The target was a DRBM (double-stranded RNA-binding motif) domain-containing protein from Agaricomycetes, possibly a single domain of it. The site lay mainly along its C-terminal helix, bordered by the N-terminal helix and a strand.

Target sequence: MSQPSGYKMELNNYLQIRFRSTASLSWVYERVGPDHALQWTAIAYINNIEYGRGTNSQKGAAAEIAAYQTLVALSTSTS

Starting minibinder, 68 residues: MSPYVLAAFKGLREILNRTPEPEDRTELTAEHMRLMEKYGANSAEAVEKINKELEELYEKIKRRRAAQ

Computed backbone of the complex, before any changes:
Amino acid sequence: MSQPSGYKMELNNYLQIRFRSTASLSWVYERVGPDHALQWTAIAYINNIEYGRGTNSQKGAAAEIAAYQTLVALSTSTS
Amino acid sequence: MSPYVLAAFKGLREILNRTPEPEDRTELTAEHMRLMEKYGANSAEAVEKINKELEELYEKIKRRRAAQ
């Protein structure tokens, strides 16, 4: 609960500041794996292009990983 | 975006620019995420710890490559 990451929030903030909107960002969630070990994969798209994905037993944690990877991609592609 | 979070991602970017091997980039990115969770990028001191420990992993990776 007190985890400091908040990568979805940071991604939203980044897009708001840079583009004045988060409308370009969309999320897809998939359940994967065998029934007894189901995982969630969250995928973040910006303008329908995949920027990051994450997998975790918890849907919210999967989204946090995907947001982190999206921030990495946005940070390394900026010039 | 928080200026501390931005600084932490810039630190990762600089190390990845010096790391051509895909496996090593993956290892560094995973560690960076872990360090961000461990310290929280909410102060200059936290960012310094994150970047320092990531540099330490980077140097360890370089030593492993040199030993091969």

The binder initially engaged the target mostly through two helices. Helix 1 placed Phe9 against target Tyr68, Leu71 and Val72, while helix 2 surrounded Tyr68 with Thr29, His32 and Met33. All structures and outcomes were computed, not measured. Each round edited the working design, the best binder so far, and was compared with it.

## Round 1

Consider Met1→His/His32→Phe/Met33→Gly, which was predicted to worsen binding. The variant could not be placed reliably. Met1 had touched target Tyr14, His32 had hydrogen-bonded to Tyr68, and Met33 had covered Ile65 and Tyr68. Phenylalanine cannot make that bond and glycine has no side chain, but no edit was isolated.

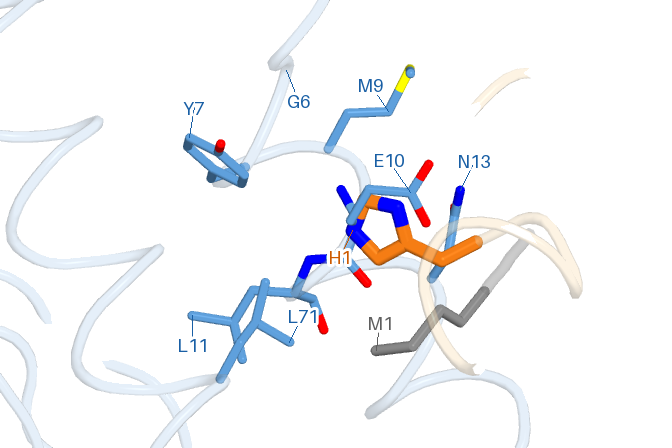
Met1→His near target Tyr7, Glu10 and Leu71, overlaid on the earlier pose, with the old side chain gray, the new one orange and target residues blue. Here and below, any dashes link polar atoms that lie close in one sampled model; the text follows the consensus of the predictions, so the two can differ.

## Round 2

From what the model said, Met33→Trp likely diminished binding. Its pose was uncertain. A rigid indole may fit poorly where flexible methionine had lain against target Ile65 and Tyr68.

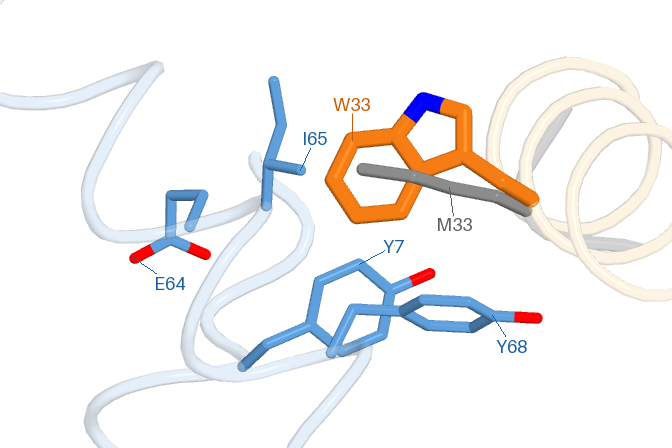
Met33→Trp beside target Tyr7, Ile65 and Tyr68.

## Round 3

Were the binder to take on Val5→Phe/Leu12→Glu/Met33→Gln, the predicted result would be weaker binding. No dependable pose emerged. Val5 had met target Glu10, and the other edits put polar groups at positions that had faced hydrophobic Val72 and Ile65, a possible but unisolated cost.

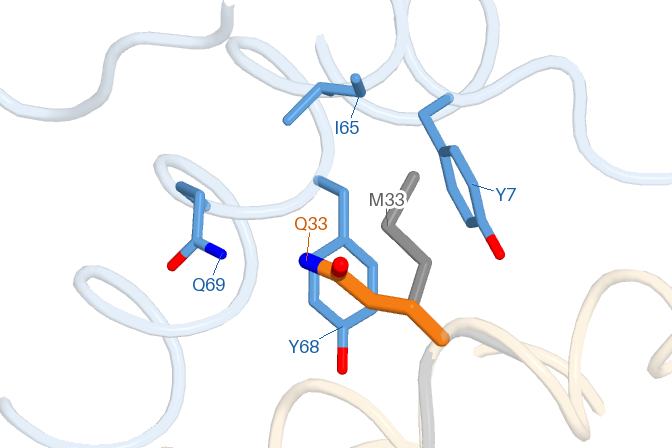
Met33→Gln, overlaid on the earlier pose, near target Ile65 and Tyr68.

## Round 4

The computed effect of Val5→Ile/Thr29→Ser/Glu37→Leu on binding was a reduction. The arrangement was again unresolved. The edits enlarged the residue facing target Glu10, trimmed one facing Tyr68 and removed the carboxylate that had bonded to Ser5.

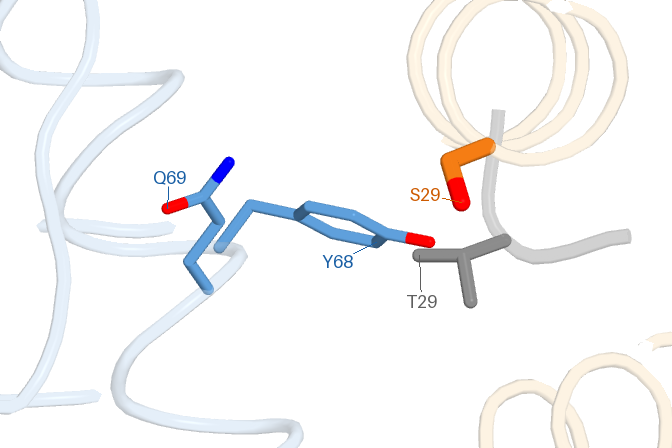
Thr29→Ser beside target Tyr68 and Gln69.

## Round 5

Thr29→Ser was evaluated alone and gave a looser predicted binder. Thr29 had rested against target Tyr68 and bonded to it through the backbone. Serine keeps that backbone, so the missing methyl group may have mattered, although no reliable pose confirmed this.

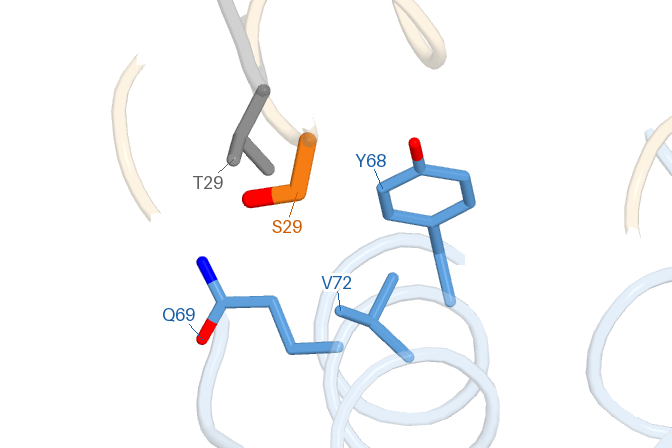
Thr29→Ser with target Tyr68, Gln69 and Val72.

## Round 6

According to the prediction, the Glu37→Val variant bound worse than the working design. Its placement was doubtful. Valine cannot reproduce the hydrogen bond to target Ser5 and is less suited to a helix, and either could have contributed.

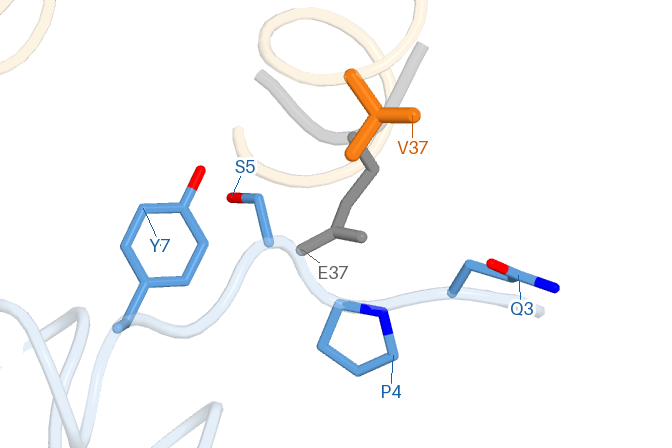
Glu37→Val near target Pro4, Ser5 and Tyr7.

## Round 7

Consider Leu12→Val, which left predicted binding about unchanged. Leucine had leaned on target Val72, whereas the shorter valine only grazed Val72 and Tyr68. Backbone hydrogen bonds from binder Ser2 and Thr29 also disappeared without evident cost. The edit was not kept.

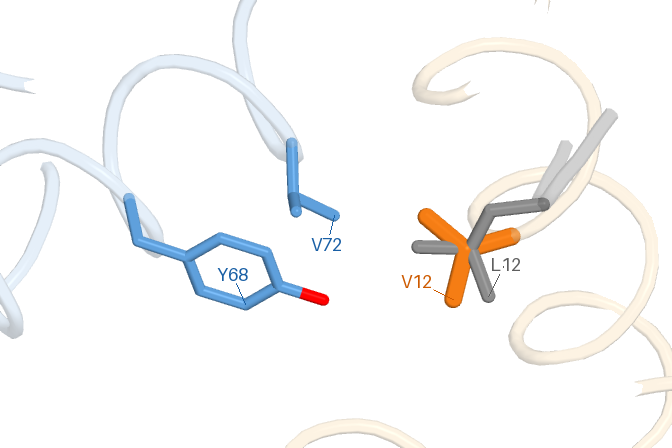
Leu12→Val facing target Tyr68 and Val72.

## Round 8

The model indicated that Met1→Leu/Arg13→Lys/Ala30→Leu greatly enhanced binding, and this became the working design. The binder shifted on the target. Position 1 left target Tyr14 and only brushed Ser75. Arg13 had bonded to the Ser75 backbone and touched Thr76, while Lys13 bonded to both the backbone and side chain of Thr76. Leu30 reached Ile65, giving that hydrophobic residue a partner where alanine had made no steady contact.

Elsewhere, binder Leu6 and Lys10 gained contact with Thr76, and Leu12 with Tyr68. The backbone bonds from Ser2 and Thr29 were lost, as was the contact of Met33 with Ile65. The gain could not be assigned to one edit.

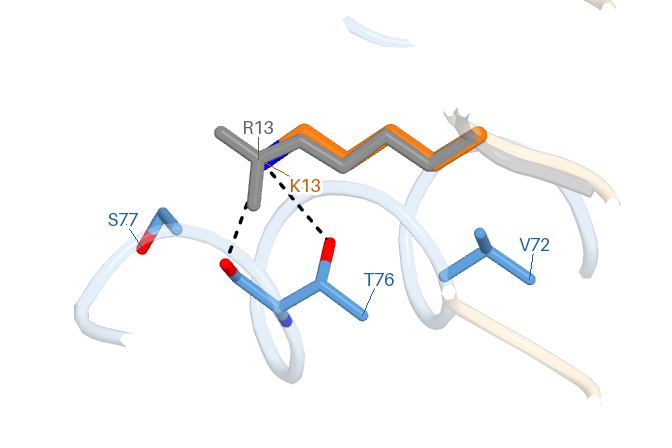
Arg13→Lys near target Val72, Thr76 and Ser77, with the old binder laid onto the new pose.

## Round 9

Were the binder to take on His32→Leu, a large loss of binding would be expected. Histidine had both pressed against target Tyr68 and hydrogen-bonded to it, and leucine kept only the nonpolar contact. Although Met33 regained Ile65, the result suggested that the polar ring was important to holding this tyrosine.

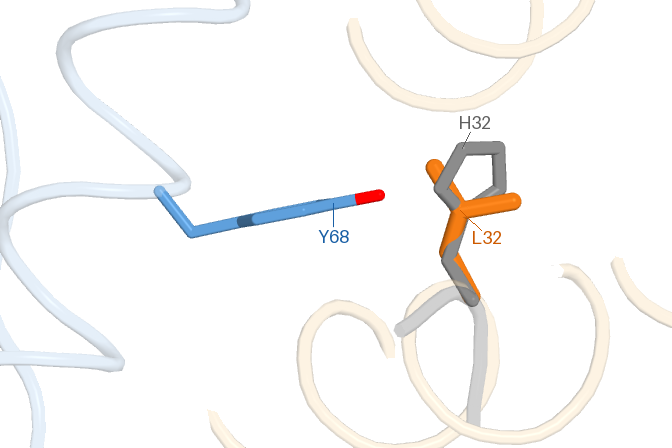
His32→Leu beside target Tyr68.

## Round 10

The modelled effect of Leu30→Lys/His32→Val/Met33→Phe on binding was a large reduction. No trustworthy pose was found. The edits put a charge at the position facing target Ile65, removed the histidine bonded to Tyr68 and stiffened the side chain spanning Tyr7 and Tyr68. Round 9 suggested that losing histidine might have sufficed.

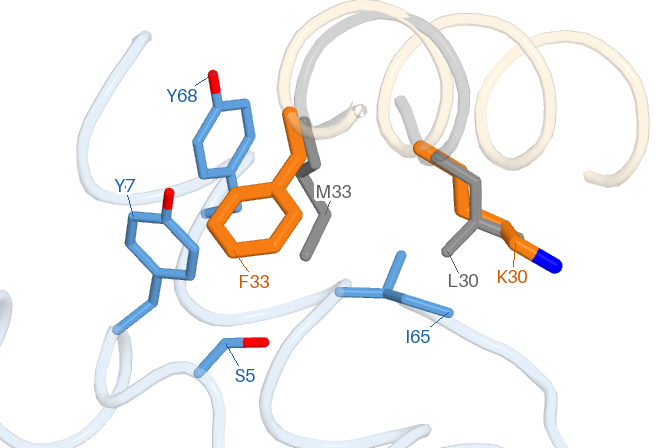
Met33→Phe and Leu30→Lys, overlaid on the earlier pose, near target Tyr7, Ile65 and Tyr68.

## Round 11

Leu16→Ile/Arg25→Asp/Leu30→Phe was evaluated next and gave a far looser predicted binder. Positions 16 and 25 lost their faint contact with target Gln69, and binder Leu6 lost Thr76. Phe30 still met Ile65, as did Met33 once more. These modest changes did not explain the size of the drop.

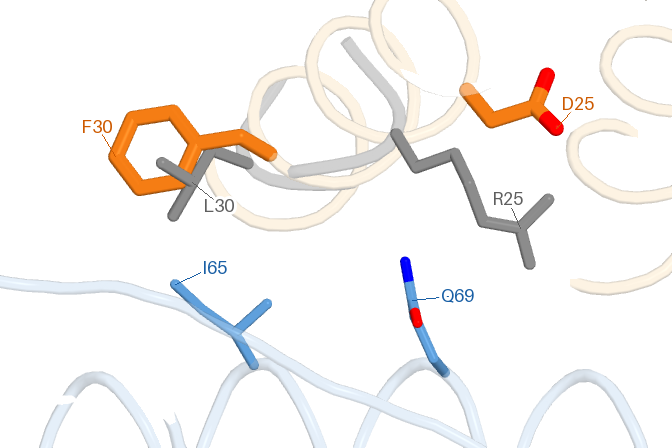
Leu30→Phe and Arg25→Asp with target Ile65 and Gln69.

## Round 12

According to the prediction, the Thr26→Asn variant bound better, and it became the working design. Threonine had touched target Ile65. Asparagine kept that contact and added a hydrogen bond to the backbone of Thr55, while Met33 regained Ile65. The longer amide side chain probably helped by anchoring helix 2 to the neighboring target strand.

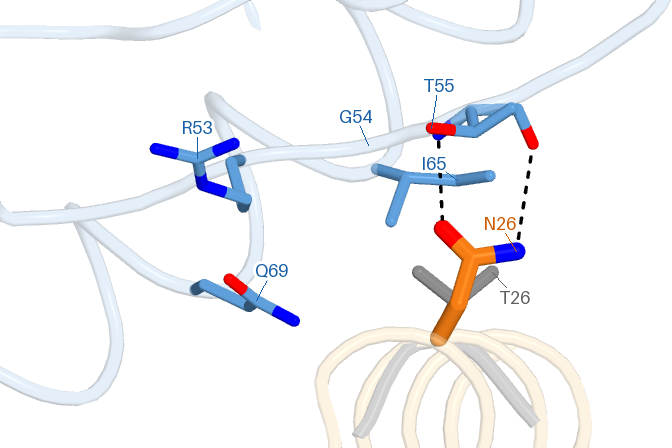
Thr26→Asn near target Gly54, Thr55 and Ile65.

## Round 13

Consider Leu6→Ile/Thr29→Ile/Met33→Pro, which was predicted to worsen binding greatly. Position 6 loosened from target Thr76. Ile29 retained contact with Ile65, Tyr68 and Gln69 but lacked threonine's hydrogen bond to Gln69. Pro33 kept Tyr7 and Tyr68, lost Ile65 and may have strained helix 2. New contacts with target Thr55, Pro4 and Ser2 did not compensate, and the edits' separate effects were unknown.

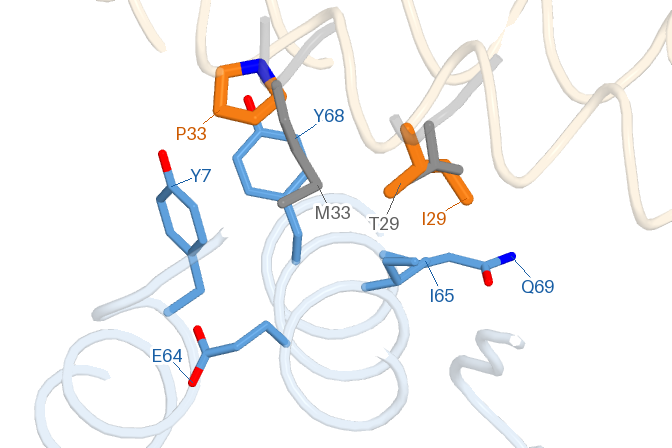
Thr29→Ile and Met33→Pro facing target Tyr7, Ile65, Tyr68 and Gln69.

## Round 14

From what the model said, Glu37→Lys likely had little effect on binding. Neither residue made steady contact with the target. In contrast to round 6, position 37 had no bond to Ser5 to lose, which may explain the tolerance. Glu37 was retained.

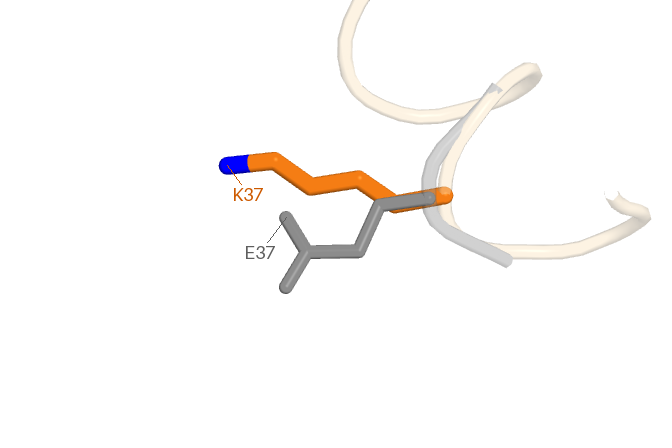
Glu37→Lys, with no target residue close enough to be drawn.

## Round 15

Were the binder to take on Gly11→Asn, essentially no change in binding would be expected. This helix 1 position had no lasting target contact before or after. Binder Asn26 settled against target Thr55 without clear benefit, and Gly11 stayed.

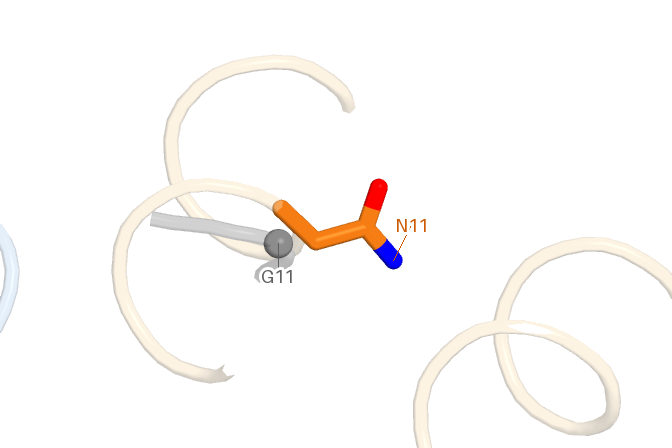
Gly11→Asn, with no target residue near enough to show.

## Round 16

The computed effect of Leu12→Ile on binding was neutral. The side chain exchanged target Tyr68 for Val72, apparently trading one hydrophobic contact for a comparable one. Leu12 remained.

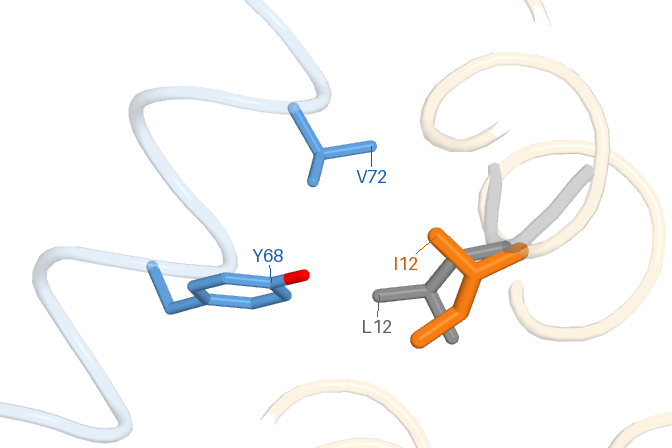
Leu12→Ile near target Tyr68 and Val72.

## Round 17

The reversion Lys13→Arg gave a binder predicted to be about as tight as the working design. Both long, basic residues lay against target Thr76 and hydrogen-bonded to it, arginine through the Thr76 backbone. Lysine was kept, but it was probably not the main source of the round 8 gain.

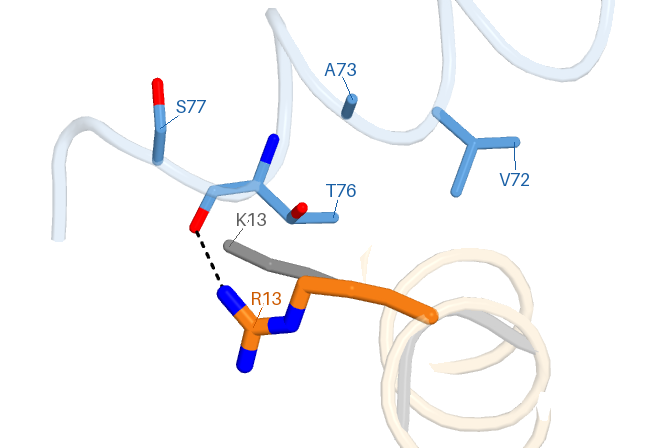
Lys13→Arg beside target Val72, Thr76 and Ser77.

## Round 18

According to the prediction, the Leu12→Val variant bound about as well as the working design. Like isoleucine, valine contacted target Val72 instead of Tyr68. Together with round 7, this suggested tolerance of several aliphatic shapes. The edit was not adopted.

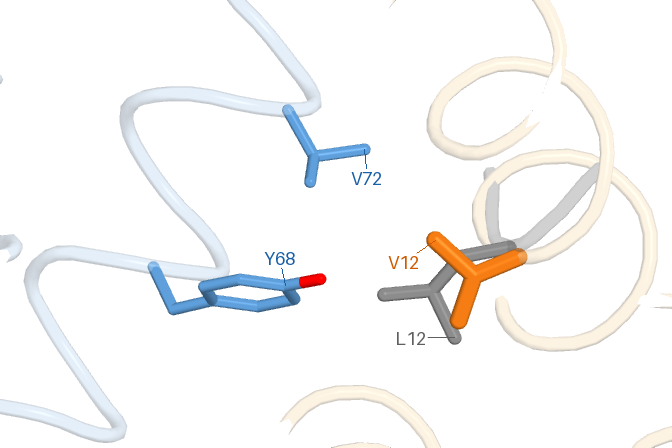
Leu12→Val with target Tyr68 and Val72.

## What the target favored

The best design came from round 12 and carried Met1→Leu/Arg13→Lys/Thr26→Asn/Ala30→Leu. It was predicted to bind far better than the start, with a confidently modelled interface.

Final sequence: LSPYVLAAFKGLKEILNRTPEPEDRNELTLEHMRLMEKYGANSAEAVEKINKELEELYEKIKRRRAAQ

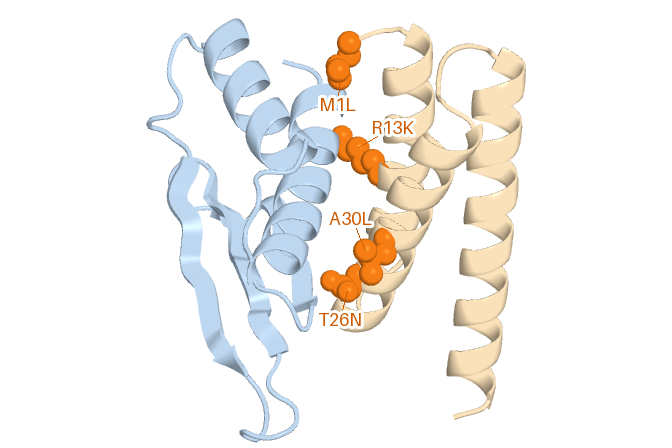
The final complex, with the target pale blue, the binder pale orange and side chains differing from the start as orange spheres.

The predictions favored a hydrophobic center on target Ile65, Tyr68, Leu71 and Val72, secured by hydrogen bonds. On binder helix 2, they favored His32 bonded to Tyr68, the amide of Asn26 reaching the Thr55 backbone, Thr29 combining nonpolar contact with a bond to Gln69, and flexible Met33 spanning Tyr7, Ile65 and Tyr68. Leu30 against Ile65 belonged to the best design but was never tested alone.

On helix 1, untested Phe9 covered Tyr68, Leu71 and Val72, while Leu6, Lys10 and either lysine or arginine at position 13 held Thr76. Position 12 accepted leucine, isoleucine or valine, and positions 11 and 37 each tolerated a polar replacement in the final pose. The predictions argued against a nonpolar residue at 32, serine at 29 and tryptophan at 33. Every other variant replacing Thr29 or Met33 also fared worse, though always alongside further edits.